The target is an Orc1/cdc6 family replication initiation protein from Natronoarchaeaceae: MSDVTERLTLLALVCLADQGETPAHAEKVSATCRTQLVDASVDPTDKAVVRRLKRLADTEYVDQTRIDDQSPVGKGNPAYRLAVDVETALEPFVTERQIAKVVESIESDGS

The starting design is a 92-residue minibinder: DEEEEEEIEELYAEIEALIELLERKVGKRNSAHKRVLKKIRRIVRDPFKIYKLLAKKVSKKAKKVVKKVFKNTFKTMLEILKRFLKKILRRQ

Predicted complex (target, then binder):
Amino acid sequence: MSDVTERLTLLALVCLADQGETPAHAEKVSATCRTQLVDASVDPTDKAVVRRLKRLADTEYVDQTRIDDQSPVGKGNPAYRLAVDVETALEPFVTERQIAKVVESIESDGS
Amino acid sequence: DEEEEEEIEELYAEIEALIELLERKVGKRNSAHKRVLKKIRRIVRDPFKIYKLLAKKVSKKAKKVVKKVFKNTFKTMLEILKRFLKKILRRQ
Repeated sequence: MSDVTERLTLLALVCLADQGETPAHAEKVSATCRTQLVDASVDPTDKAVVRRLKRLADTEYVDQTRIDDQSPVGKGNPAYRLAVDVETALEPFVTERQIAKVVESIESDGS
Repeated sequence: DEEEEEEIEELYAEIEALIELLERKVGKRNSAHKRVLKKIRRIVRDPFKIYKLLAKKVSKKAKKVVKKVFKNTFKTMLEILKRFLKKILRRQ
């Protein structure tokens, strides 16, 4: 998972899950990215966040469901939540194995 | 709590210092190594930025998990970089 927008989207779900606000619609996830995580140099559009939520829902990390609100027939908006605990959801953000591989590439090249 | 946050900050500072030293020892001699060290710097900085954001936003319960995960990550990164530096210094 190297897409900055996708990483921010997953982080937004972590924050919302911690706050007890999942399952969450894409609008709320997008707002969380902008208001709580924006100090990264990325400002994703709502549509970019929606696209990443759909991708994440195909992974082990995120479940998509439909929240039946005021719409009477199966037209409820998609909502998203973590499918795993916080510790597991943080796995994509810890990269020590990547640094080991990069260091090994220098060693094999220069030895 | 504050002690663990200070520990993580110190680990990160030590990692940055090692990367800077590695750039002086290696990067001037080989453009491929310079490129690799730039990648290492990004690999290290990104988790630290995420740690800082999460530590400010999450509850005490989740903060404990966040600190544990990132502390272990930075400890491992520091060990890998220290070992690499020792190998480079022995060649010189």

The binder's second and third helices cover a mostly helical site. Here the target offers nonpolar Leu11, Leu37, Leu90, Phe93, Val94, Ile99, Val102, Val103 and Ile106, alongside acidic Asp18, Glu87, Glu96 and Glu107. All structures and binding outcomes here come from computation, not experiment. Each candidate is made from and compared with the reference, the best design so far.

What happens with I40Y and M77N?

Prediction: The pair is expected to hurt. In helix 2, the binder's Ile40 touches target Ile99 and Val102, while tyrosine keeps only Ile99. In helix 3, Met77 spans target Thr95, Glu96 and Ile99, while the shorter, polar asparagine also keeps only Ile99. Either loss could matter.

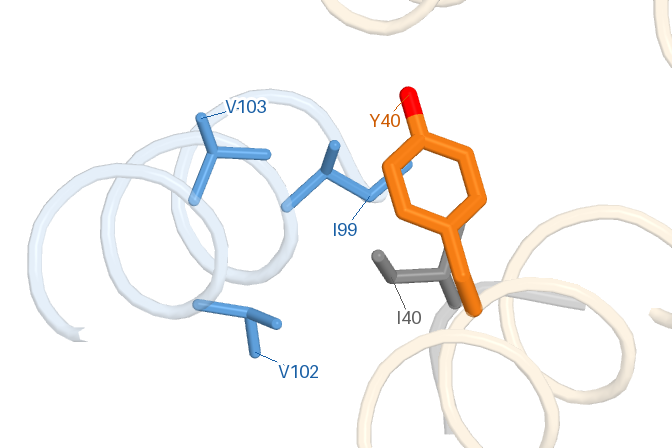
I40Y beside target Ile99, Val102 and Val103, with the old side chain gray, the new one orange and target residues blue. The close-ups each come from a single predicted structure, whose polar contacts are dashed; some don't hold up in repeat predictions, and the text doesn't count them.

How do V58I and F70E fare?

Prediction: They are predicted to destabilize the complex greatly, leaving the binder's placement uncertain. In the reference, loop residue Val58 meets target Asp18, and Phe70 covers target Leu90 and Val94. A charge against that nonpolar patch is the likelier problem.

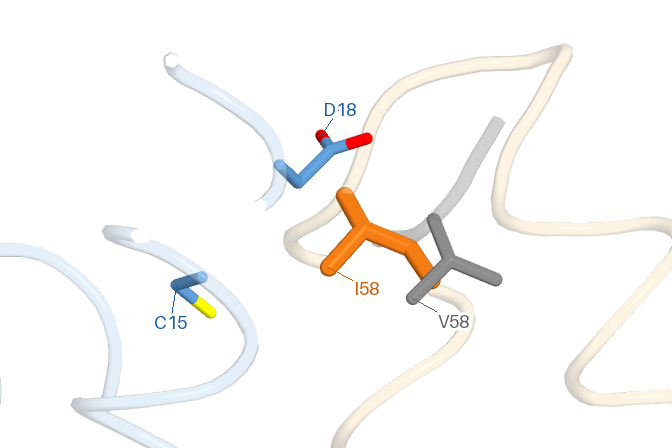
V58I near target Cys15 and Asp18.

What comes of P47E with R91M?

Prediction: This candidate is a poorer predicted binder. Replacing a proline that only grazes the target, Glu47 forms a salt bridge with target Arg7, while Met91 loses arginine's faint contacts. Elsewhere, binder Ile50 and Thr73 leave target Phe93 and Val94, respectively, which may outweigh the bridge.

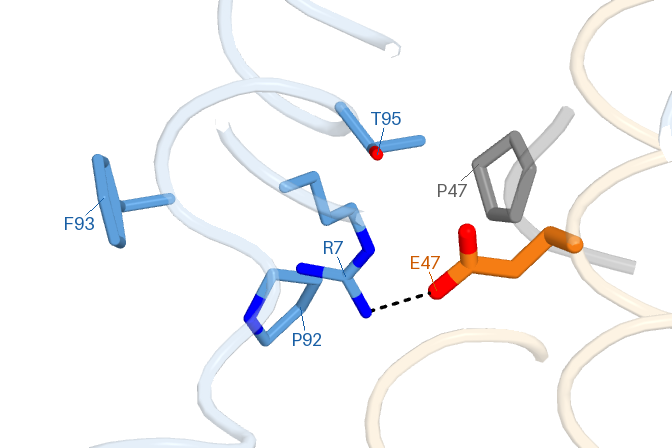
P47E among target Arg7, Pro92, Phe93 and Thr95.

What do I50L and R91A do?

Prediction: They are expected to hurt badly, and no reliable binding arrangement emerges. The reference's Ile50 rests against target Leu11 and Phe93, whereas its Arg91 is peripheral. Leucine's different branching may fit poorly, though both candidates that replace Arg91 lose ground.

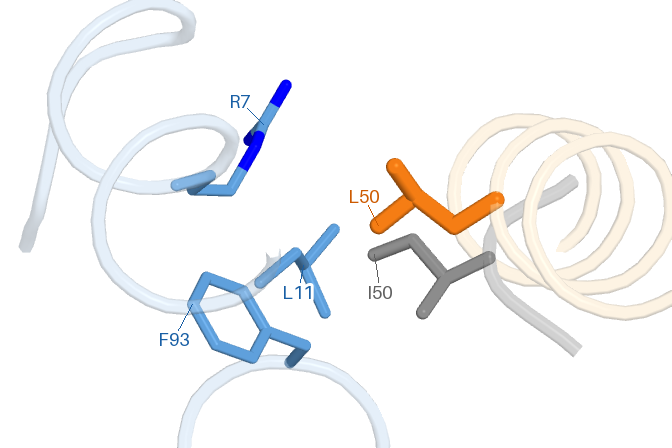
I50L beside target Arg7, Leu11 and Phe93.

How does the complex respond to I43R and L54F?

Prediction: Strong destabilization is predicted, with no dependable structure to inspect. The reference sets Ile43 against target Gln98 and Ile99, and Leu54 against target Leu11. Added charge at the first spot or a bulky ring at the second could disrupt the fit.

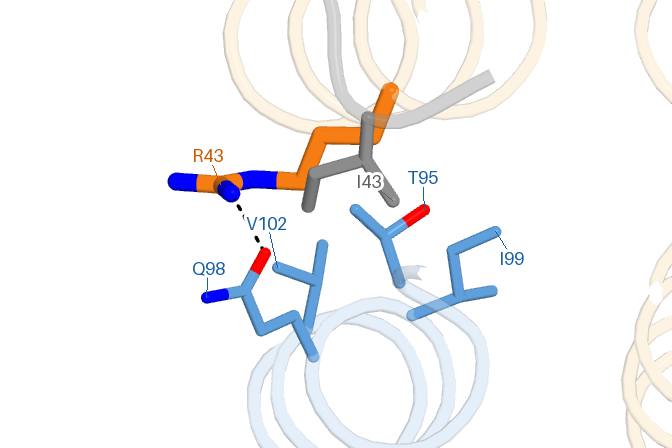
I43R with target Thr95, Gln98, Ile99 and Val102.

What about L54A with F84Y?

Prediction: The result is a far poorer predicted binder that cannot be placed reliably. Alanine removes most of the side chain that meets target Leu11, and tyrosine adds a hydroxyl near nonpolar target Val103 and Ile106. This candidate alone cannot separate the two effects.

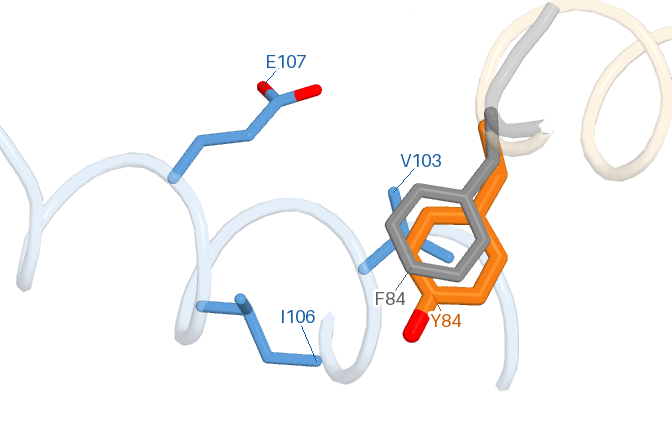
F84Y near target Val103, Ile106 and Glu107.

What follows from T73S and K75R?

Prediction: These helix 3 substitutions are expected to help, and both enter the reference. Binder Ser73 keeps threonine's contact with target Val94 and adds a hydrogen bond to target Glu96. Binder Ile43 and Pro47 also settle against target Thr95. Position 75 makes no lasting contact before or after, so serine is the more plausible contributor, though it is not tested alone.

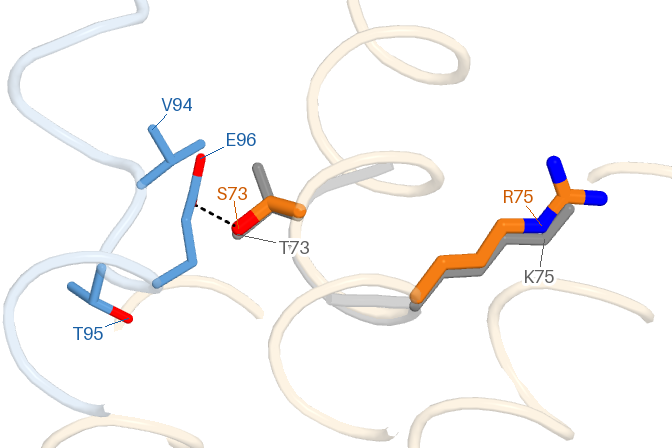
T73S and K75R, shown with target Val94, Thr95 and Glu96.

What is the effect of D46N and L54R?

Prediction: They are predicted to destabilize the complex severely, and its geometry becomes uncertain. The reference's Asp46 only brushes target Arg7, but its Leu54 sits against target Leu11. A long, charged side chain probably suits that nonpolar contact badly.

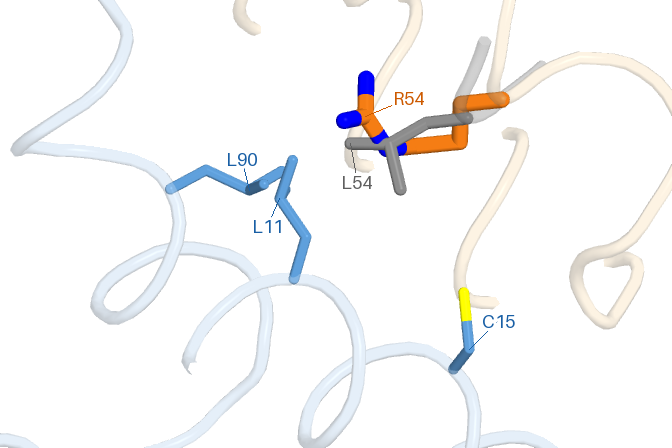
L54R laid onto the reference's pose, near target Leu11, Cys15 and Leu90.

Where do K57R and A62K lead?

Prediction: They give a poorer predicted binder. Arginine reaches target Cys15 but loses lysine's hydrogen bond to the backbone of target Gln36. Binder Lys62 adds contact with target Val86, while binder Met77, Leu81 and Phe84 each lose some contact. These losses may cost more than the added reach supplies.

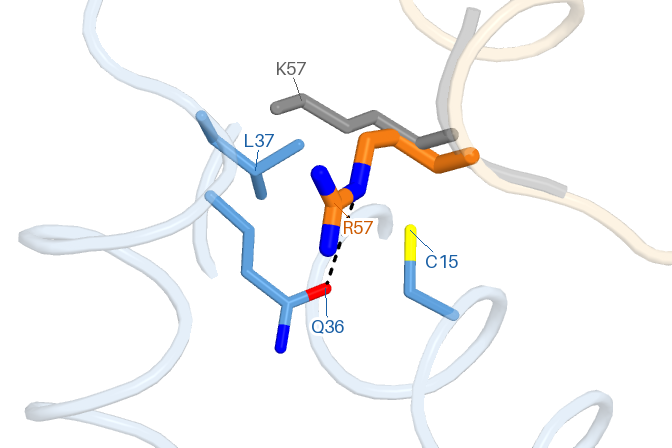
K57R beside target Cys15, Gln36 and Leu37.

How does a candidate with V69L and M77A compare?

Prediction: The substitutions are expected to hurt greatly. Binder Leu69 trades target Glu87 for Val94, and Ala77 hardly reaches target Thr95, Glu96 and Ile99, which methionine covers. The backbone hydrogen bond between binder Ile43 and target Thr95 also disappears. A gap left by methionine is a plausible cause.

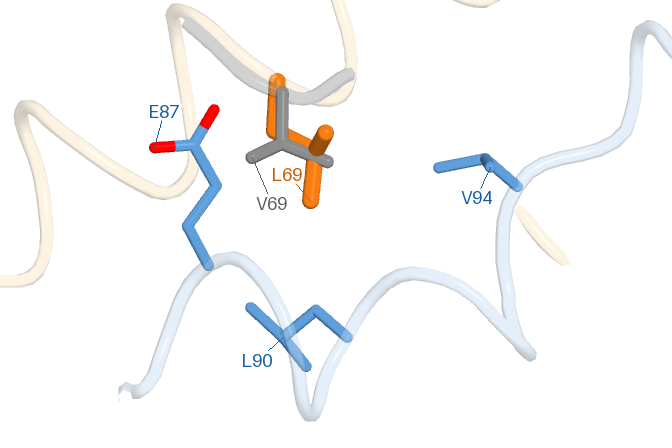
V69L among target Glu87, Leu90 and Val94.

What if V36I is paired with K39D?

Prediction: Predicted binding is about unchanged, and the reference stays. Binder Ile36 keeps target Ile106 and adds Val102, while Asp39 gives up lysine's contact with that same valine. The changes may cancel, or both may matter little.

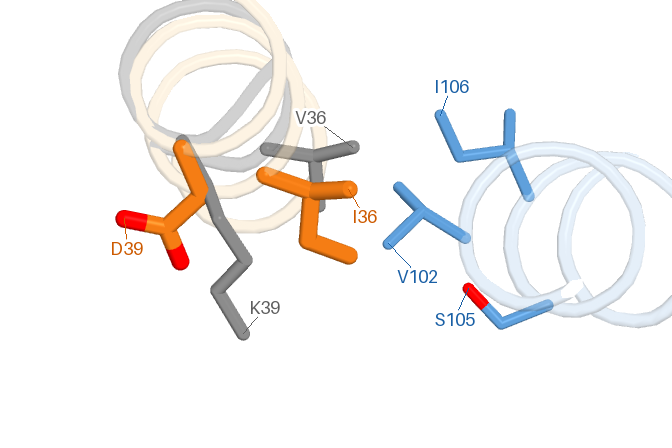
V36I and K39D near target Val102, Ser105 and Ile106.

How do S59N and F70L affect the design?

Prediction: It becomes a much poorer predicted binder, without a trustworthy bound position. In the reference, loop residue Ser59 holds target Asp18 through backbone and side-chain hydrogen bonds, and Phe70 touches target Val94. Asparagine may upset the loop's geometry, and leucine may fail to fill the ring's space.

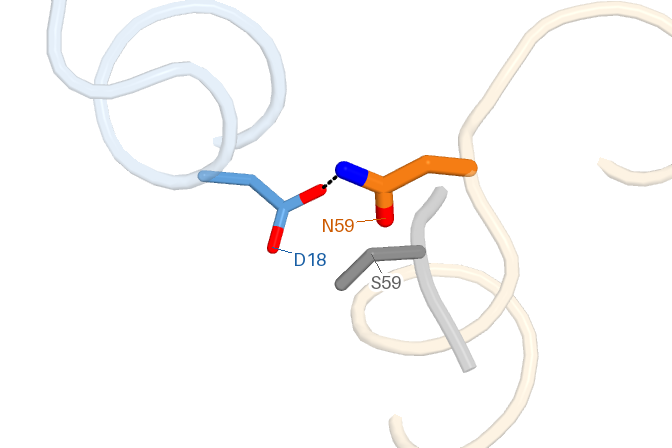
S59N beside target Asp18.

What results from I40V with F70M?

Prediction: A large destabilization of the complex is predicted. The shorter Val40 on the binder keeps target Val102 but loses Ile99, and methionine does not sustain phenylalanine's contact with target Val94. Both replacements are nonpolar, which suggests that shape matters as well.

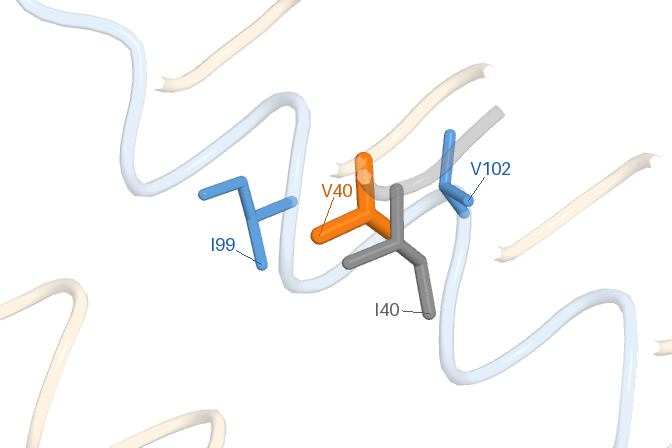
I40V next to target Ile99 and Val102.

What happens when D46S accompanies V65R?

Prediction: They are expected neither to help nor to hurt appreciably, and are not kept. Binder Ser46 turns a faint contact with target Arg7 into a hydrogen bond. Binder Arg65 forms a salt bridge with target Glu87, which valine simply touches, but binder Lys68 loses its own bridge there. One charge pair may merely replace another.

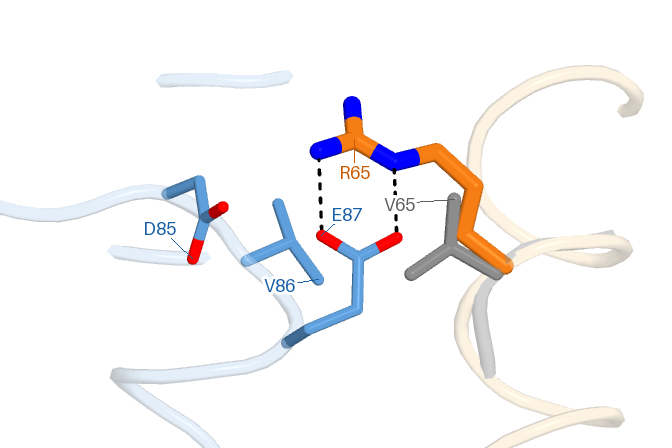
V65R with target Asp85, Val86 and Glu87.

How do A32K and I43Y turn out?

Prediction: They are predicted to stabilize the complex, and both join the reference. Binder Lys32 forms a salt bridge with target Asp109, where alanine has no regular partner. Binder Tyr43 preserves isoleucine's backbone hydrogen bond to target Thr95 and its contacts with target Thr95, Gln98 and Ile99. The gain could come from the charge pair, the broader ring or both.

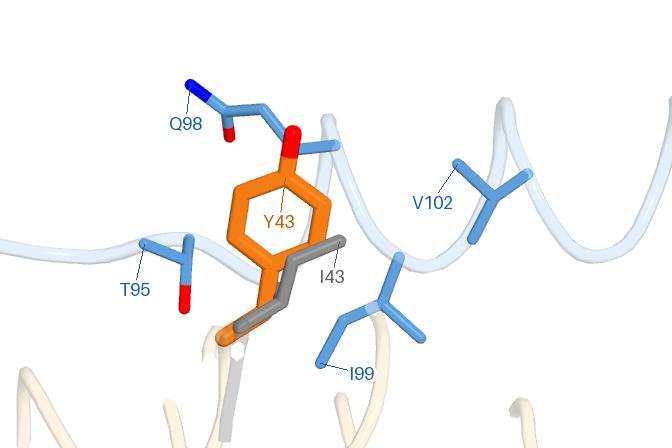
I43Y among target Thr95, Gln98, Ile99 and Val102.

What do H33E and F84E bring?

Prediction: The candidate is a roughly equal predicted binder and is not adopted. Like histidine, binder Glu33 touches target Ile106. Binder Glu84 keeps target Val103, loses Ile106 and sits near the like charge of target Glu107. The contacts do not explain why this is tolerated.

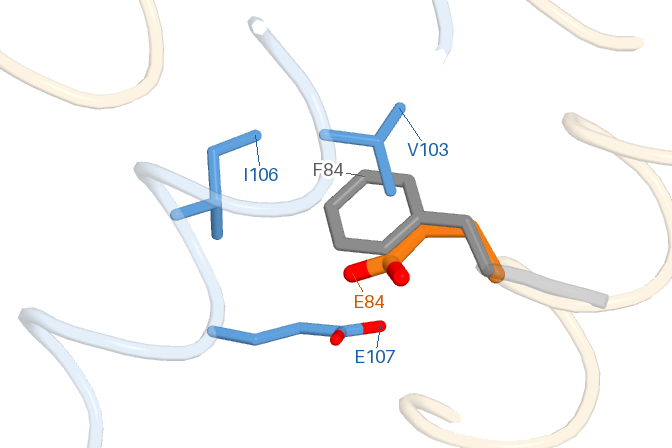
F84E beside target Val103, Ile106 and Glu107.

The best design carries A32K, I43Y, T73S and K75R, and is a far better predicted binder than the start: DEEEEEEIEELYAEIEALIELLERKVGKRNSKHKRVLKKIRRYVRDPFKIYKLLAKKVSKKAKKVVKKVFKNSFRTMLEILKRFLKKILRRQ

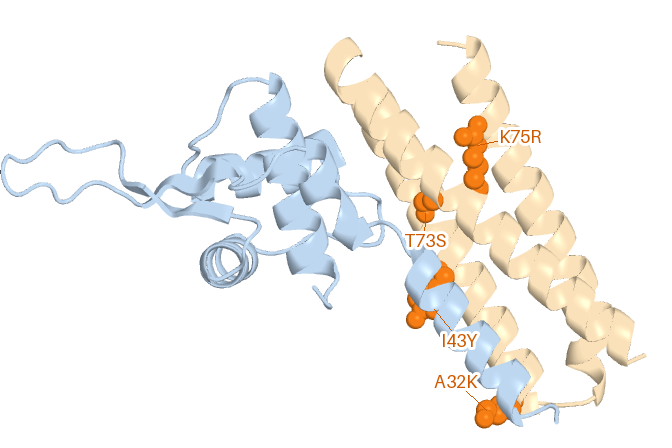
The whole final complex, with the target pale blue, the binder pale orange and side chains that differ from the start as orange spheres.

What does this target want from a binder?

The predictions favor a closely fitted nonpolar core, although paired substitutions make each position's role an inference. That means binder Ile40 near target Val102, Ile50 and Leu54 against target Leu11, Phe70 on target Val94, and Met77 across target Thr95, Glu96 and Ile99. At binder position 43, they favor a large uncharged residue such as tyrosine, with the backbone hydrogen bond to target Thr95 intact.

Around the core, they favor partners for the target's acids: small hydrogen-bonding serines at binder positions 59 and 73 for Asp18 and Glu96, and lysines at binder positions 32, 68 and 87 for Asp109, Glu87 and Glu107. Binder positions 33, 36, 39 and 65 appear more forgiving, as do 46 and 84 when Leu54 is retained.

The predictions argue against charging, shrinking or reshaping the core, since every candidate that replaces binder Leu54 or Phe70 fares far worse. They also discourage adding a contact at the expense of existing packing or hydrogen bonds.